# Substitutions in a minibinder against an acyl carrier protein

Target, an acyl carrier protein from Actinomycetes: MDTSQEAIARWCQEYVAELLEVPASSLGLDTDFDKLGIDSALAVSLLMEVEERYDVDLSPETLFENPNLNAVAAYLHEQLRQRVAP

Starting binder, 81 residues: MKLSPRERAEALARFKREIEELRAVIEAKKAAGAPEKIVRFNQDLLRKFQRRYRIALKTGDDTSLVAALILLIDVVKEARQ

In silico complex, binder last:
């Protein structure tokens, strides 16, 4: 499993793109979720899927503080990096 | 965070009621003719919350319980409009 920020962002982008029925490349990684048409249910689904895929605990505040795909990916990447550091 | 035993029991009971409410909303949308993909998306989301509920019962992890409950309440509120 590739845990680089870029890999996480692409995975999230593809997950959301499938549910929105749009090409993944049409979803700007720095575009706010509400401008992409991502409602609360989809954002929560993404958060929970990421938690399960990467075995991390993310708080509800993650969605408010990281309102785009790159931000979520960056935050998750940092959480995974800290887990490995002694 | 730590919840008192009473607070934890209330959170679990609320979680269960919100799960039942989400199920009812999904059934109402299905009966109203919502697209199958929308119904399946919400059913999958319900399954994710049911899993979180079972884990909270088993582990006693109050932080995860409250976090999941906050998300569930918001999802149900949005689904009801």
């Amino acid at each position: 499993m590739d845990t680089s920020q870029e890999a996480i962002a692409r995975w999230c982008q593809e997950y959301v793109a499938e549910l929105l029925e749009v090409p993944a490349s049409s979803l700007g990684l720095d575009t706010d979720f509400d401008k992409l048409g991502i409602d609360s249910a989809l954002a929560v689904s993404l958060l929970m899927e990421v938690e399960e895929r990467y075995d991390v605990d993310l708080s509800p505040e993650t969605l408010f503080e990281n309102p785009n795909l790159n931000a979520v990916a960056a935050y998750l990447h940092e959480q995974l990096r800290q887990r490995v550091a002694p | 965070m730590k919840l008192s035993p009473r607070e934890r029991a209330e959170a679990l009971a609320r979680f269960k009621r919100e799960i039942e409410e989400l199920r009812a909303v999904i059934e109402a949308k299905k009966a109203a003719g919502a697209p199958e993909k929308i119904v399946r998306f919400n059913q999958d989301l319900l399954r994710k919350f049911q899993r979180r509920y079972r884990i909270a019962l088993k582990t006693g992890d109050d932080t995860s319980l409250v976090a999941a409950l906050i998300l569930l309440i918001d999802v149900v509120k949005e689904a009801r409009q």

The binder's second and third helices cover a largely nonpolar patch formed by target Ala41, Val44, Ser45, Met48 and Pro60. Acidic target residues, including Glu21, Glu49, Glu51 and Glu52, line its rim. Nothing here is measured: all structures and effects on binding are predicted.

## Design 1: A34E

Binder Ala34 sits in a loop, without steady target contact. Is A34E predicted to be better, worse or a tie?

Result: A tie, so it is not kept. Glu34 also stays clear of the target. Elsewhere, binder Arg47 gains a salt bridge to target Glu52, while binder Lys37 and Lys48 lose some packing.

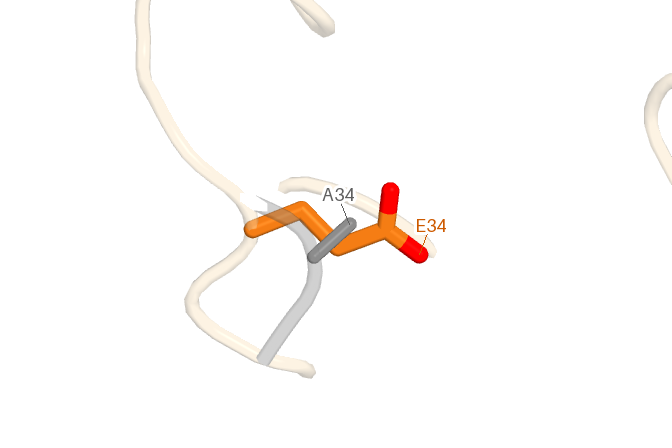
A34E, with the old side chain gray and the new orange; target residues, blue in close-ups, are too distant to appear. These views use one predicted model apiece and draw its polar contacts as dashes; a bond that most other predictions lack is treated as absent in the text.

## Design 2: R17E

Binder Arg17, in helix 1, makes no lasting target contact. Does R17E loosen the binder's hold?

Result: No, the predicted hold is about the same. Glu17 makes no contact either, which probably explains why reversing the charge is tolerated.

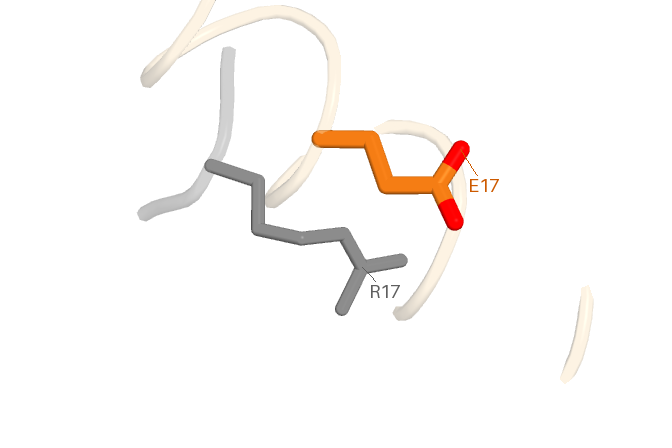
R17E, with no target residue near enough to draw.

## Design 3: L45F

Binder Leu45, in helix 2, rests against target Ala41 and Ser45. Does L45F make the binder stick better?

Result: No, predicted binding is far worse, and no reliable bound arrangement emerges. The aromatic ring may be too bulky where the helices approach so closely.

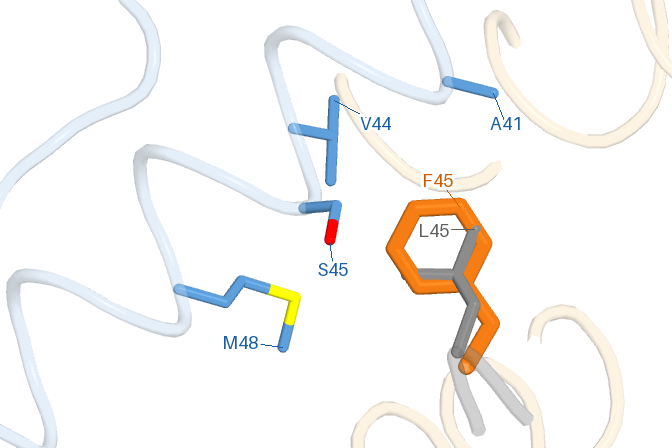
L45F beside target Ala41, Val44, Ser45 and Met48.

## Design 4: F49L

Binder Phe49, in helix 2, lies against target Val44 and Met48. Is binding diminished by F49L?

Result: Yes, predicted binding is diminished, and the binder's placement becomes uncertain. Leucine is still hydrophobic but probably fills this space less fully than the ring.

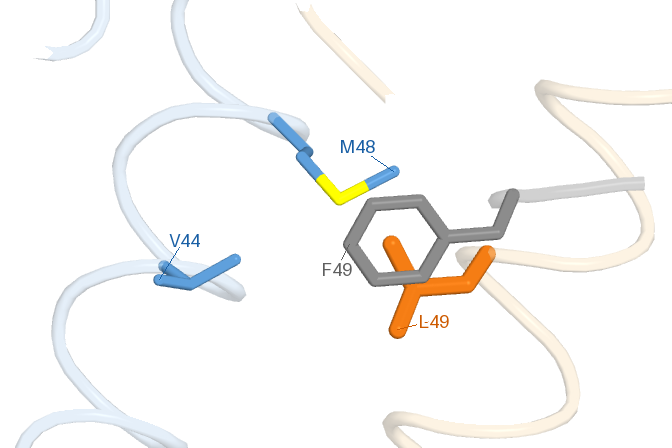
F49L beside target Val44 and Met48.

## Design 5: A34E/D74G

Binder Ala34 is off the interface, while Asp74, in helix 3, only grazes target Ser40. Does A34E/D74G bind more tightly than the best design so far?

Result: No, predicted binding is essentially unchanged. Neither new residue engages the target, suggesting that Asp74 contributes little in this arrangement.

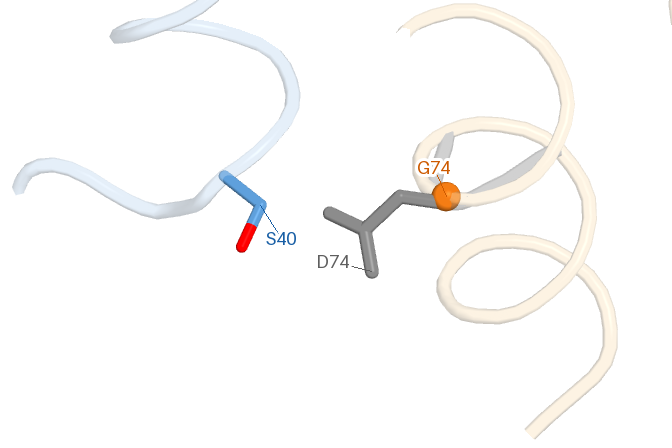
D74G near target Ser40.

## Design 6: L45A

Binder Leu45 contacts target Ala41 and Ser45. What is the likely effect of L45A?

Result: A predicted loss in binding, with no dependable placement. Alanine probably leaves a gap; together with L45F, this suggests that the position needs a side chain of intermediate size.

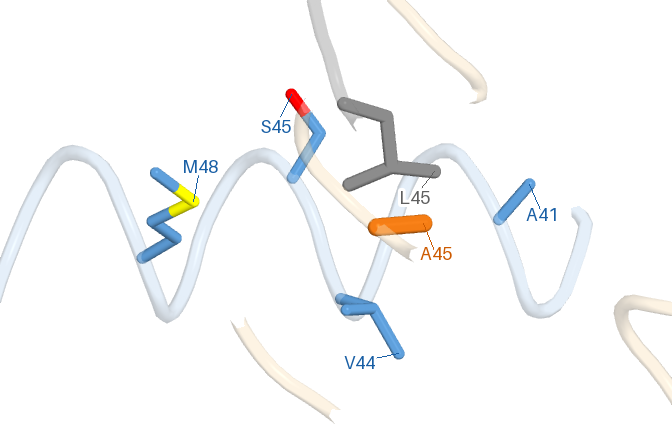
L45A with target Ala41, Val44, Ser45 and Met48.

## Design 7: K37Q/I70Q

Binder Lys37, in helix 2, forms a salt bridge with target Glu21, touches Leu19 and hydrogen-bonds to the Glu18 backbone. Binder Ile70, in helix 3, meets target Pro60. Is K37Q/I70Q better, worse or a tie?

Result: Worse in the prediction, with the docking uncertain. Losing the charge, the hydrophobic contact or both could be responsible.

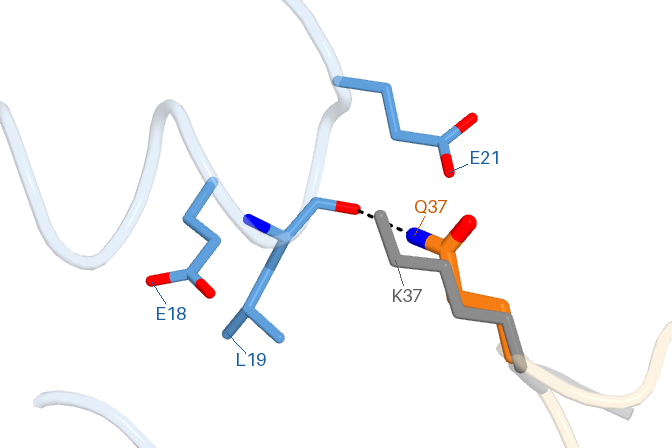
K37Q near target Glu18, Leu19 and Glu21.

## Design 8: F41Q

Binder Phe41, in helix 2, covers target Leu19, Ala41, Leu42 and Ser45. Does F41Q reduce the hold?

Result: No, the modelled hold is much the same. Gln41 keeps only the Leu19 contact, and binder Val75 now reaches target Ala41. Despite its broad contact, the ring seems dispensable.

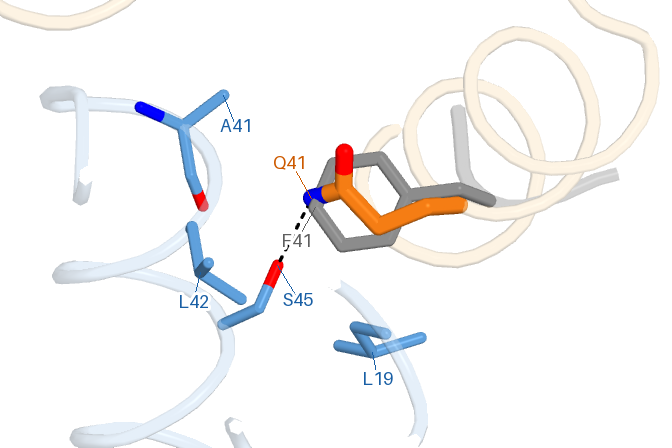
F41Q with target Leu19, Ala41, Leu42 and Ser45.

## Design 9: F49R/L71R

Binder Phe49 touches target Val44 and Met48; binder Leu71, in helix 3, touches target Val44 and Pro60. Does F49R/L71R improve binding?

Result: No, predicted binding is far worse, and no convincing complex forms. Burying charges against a nonpolar patch is probably costly, though each arginine's share is unknown.

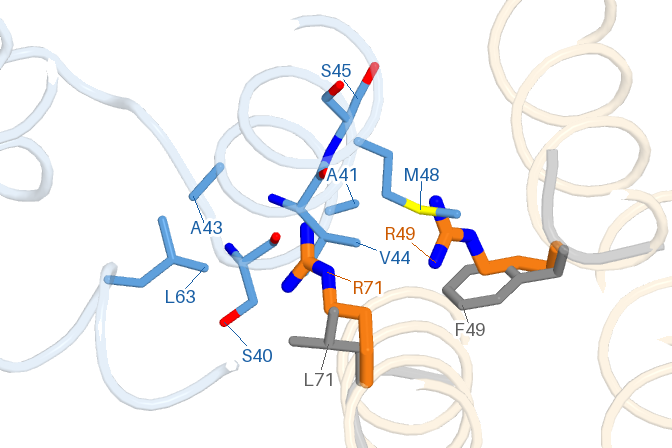
F49R/L71R laid onto the earlier design's pose, with target residues including Val44, Met48 and Leu63.

## Design 10: F49S

Binder Phe49 presses its ring against target Val44 and Met48. Does F49S diminish binding?

Result: Yes, predicted binding falls sharply, leaving no trustworthy placement. Small, polar serine fares worse than leucine, consistent with a need for hydrophobic bulk.

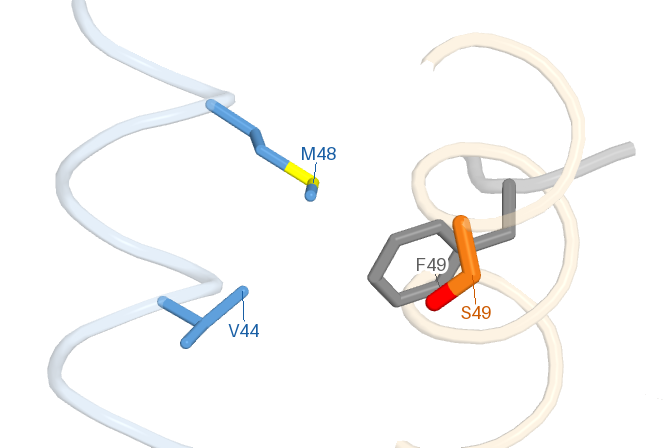
F49S beside target Val44 and Met48.

## Design 11: K37R

Binder Lys37 engages target Glu18, Leu19 and Glu21. Does the K37R variant bind more tightly?

Result: No, computed binding is essentially unchanged. Arg37 keeps the Glu21 salt bridge, while its backbone hydrogen bond moves from target Glu18 to Leu19. Either positive side chain appears to serve.

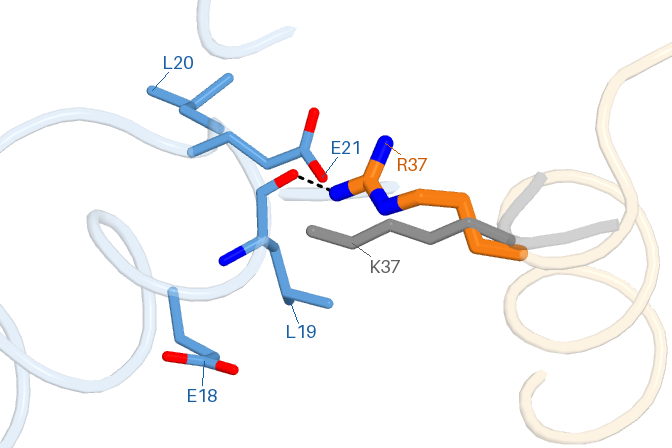
K37R with target Glu18, Leu19, Leu20 and Glu21.

## Design 12: L45E

Binder Leu45 sits against target Ala41 and Ser45. What is L45E likely to do?

Result: A large loss in binding is predicted, with no well-defined complex. Glutamate would probably have to shed water without finding a positive partner, on an already acidic target.

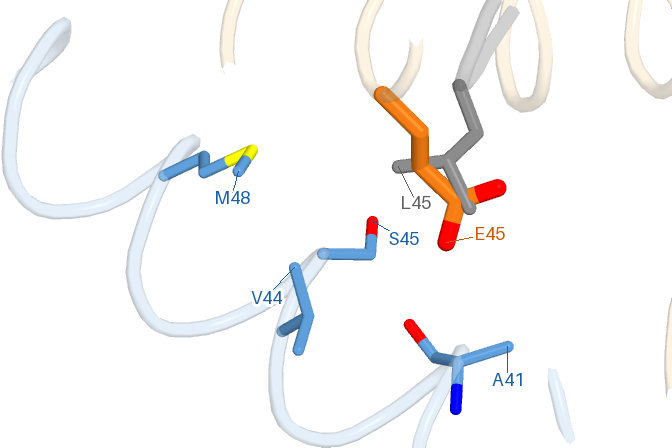
L45E near target Ala41, Val44, Ser45 and Met48.

## Design 13: D44R

The starting binder is still the best design so far. Its Asp44, in helix 2, has no steady target contact. Is D44R better, worse or a tie?

Result: Far better in the prediction, and D44R is carried forward. Arg44 lies against target Met48 and forms salt bridges with Glu49 and Glu52. Replacing a negative charge with a long, positive side chain beside this acidic rim plausibly explains the gain.

The binder also shifts. Its Leu45 reaches target Val44, and its Lys48 and Arg51 pair with target Glu51 and Asp57, respectively. Binder Lys37 lets go of target Glu21, and binder Phe41 leaves target Leu19.

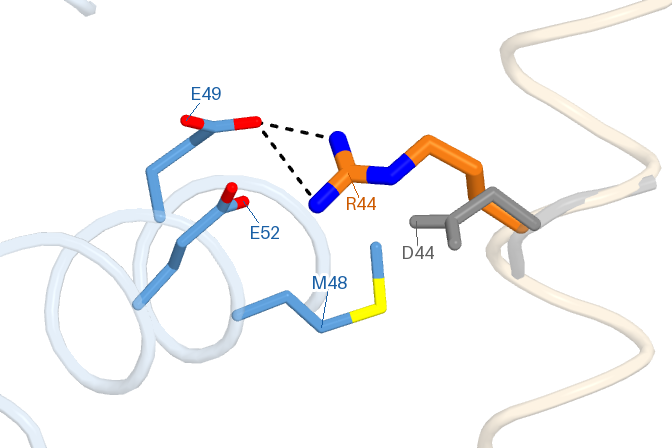
D44R, with the old binder laid onto the new pose, beside target Met48, Glu49 and Glu52.

## Design 14: T63D/V75A

In helix 3, binder Thr63 now touches target Glu61, and binder Val75 touches target Ser40 and Ala41. Does T63D/V75A weaken the hold?

Result: Yes, the predicted hold is greatly reduced, and the placement is unreliable. Asp63 may repel target Glu61 and Ala75 may pack too loosely, but their effects cannot be separated.

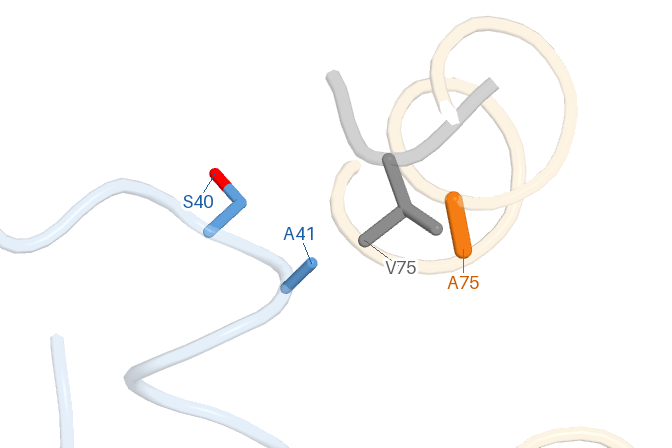
V75A beside target Ser40 and Ala41.

## Design 15: V25A

Binder Val25, in helix 1, makes no lasting target contact. Does V25A make the binder stick better?

Result: No, predicted binding is worse. Ala25 also stays off the target, while contacts rearrange around target Leu58, Pro60 and Glu61. These mixed gains and losses do not clearly explain the decline.

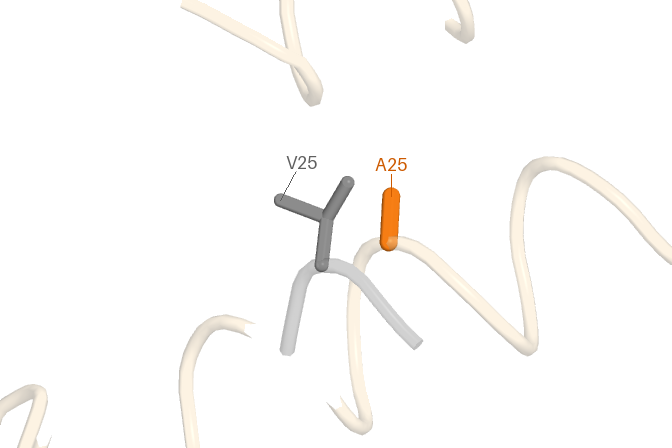
V25A, with no target residue close enough to show.

## Design 16: K48Y/K58R

In helix 2, binder Lys48 touches target Met48 and pairs with Glu51; binder Lys58 has no steady target partner. Is binding diminished by K48Y/K58R?

Result: No, predicted binding is greatly enhanced, and both substitutions join D44R. Tyr48 covers target Val44 and Met48, while Arg58 stays clear. Binder Arg51 switches from target Asp57 to Glu51, and binder Ser64 meets target Pro60 and hydrogen-bonds to Glu61. Aromatic packing on the nonpolar patch is a plausible reason, although neither substitution is tested alone.

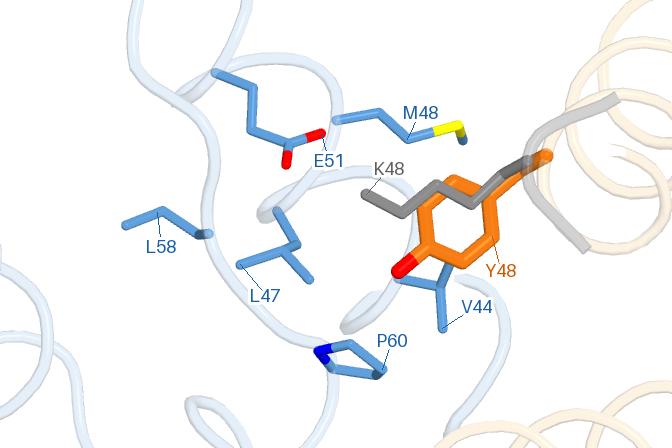
K48Y among target Val44, Leu47, Met48, Glu51, Leu58 and Pro60.

## Design 17: S64Y

Binder Ser64, in helix 3, contacts target Pro60 and Glu61. Does S64Y bind more tightly than the best design so far?

Result: No, modelled binding is essentially unchanged. Tyr64 rests on target Ser59 and Pro60, and binder Leu71 also reaches Pro60. This added packing may offset the lost hydrogen bond to target Glu61 and binder Arg51's lost salt bridge.

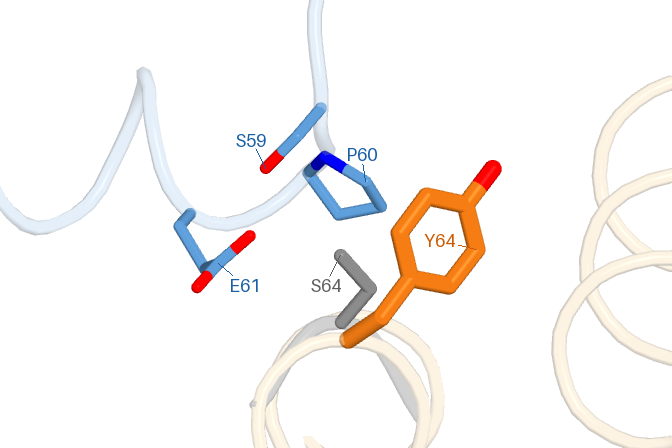
S64Y near target Ser59, Pro60 and Glu61.

## Design 18: R51Y

Binder Arg51, in helix 2, forms a salt bridge with target Glu51. What is the likely effect of R51Y?

Result: No real change is predicted. Tyr51 merely brushes target Asp57. Binder Arg52 appears to compensate, pairing with target Glu51 and Asp57 and hydrogen-bonding to the Leu58 backbone.

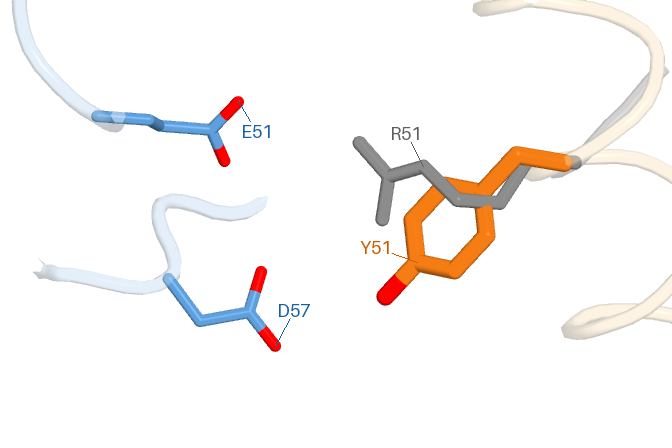
R51Y near target Glu51 and Asp57.

## What the target wants from a binder

The best design overall is D44R/K48Y/K58R, predicted to bind far better than the start, through a confidently modelled interface.

Its sequence: MKLSPRERAEALARFKREIEELRAVIEAKKAAGAPEKIVRFNQRLLRYFQRRYRIALRTGDDTSLVAALILLIDVVKEARQ

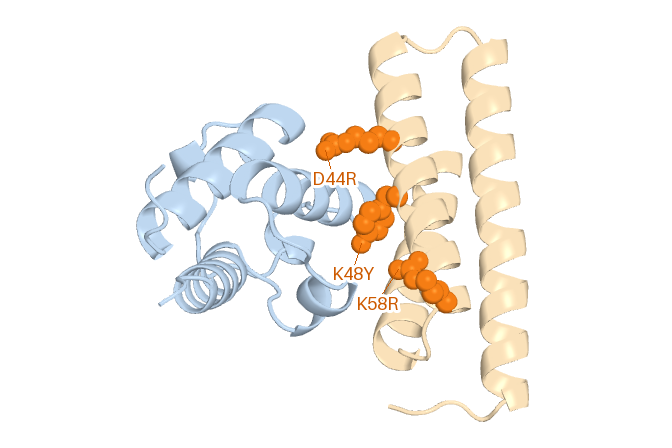
The final complex, with the target pale blue, the binder pale orange and side chains that differ from the start as orange spheres.

The predictions favor a closely fitted hydrophobic centre, with binder Leu45, Tyr48 and Phe49 covering target Ala41, Val44 and Met48. Position 45 prefers leucine to larger, smaller or acidic alternatives, and position 49 prefers its aromatic ring. From helix 3, binder Ala67, Ile70 and Leu71 extend the cover over target Pro60, Leu63 and Phe64, while binder Val75 and Glu78 engage target Ser40 and Ala41.

At the rim, the predictions favor arginine at binder position 44, within reach of target Glu49 and Glu52. Binder positions 37, 41, 51 and 64 tolerate the single substitutions tried, so a visible contact need not be an essential one.

The predictions argue against charges or gaps in the nonpolar centre, and against shrinking binder Val25, although it lies off the interface. They also suggest caution with an acid at binder position 63, a polar residue at 70 or a smaller one at 75, though that evidence comes only from paired substitutions.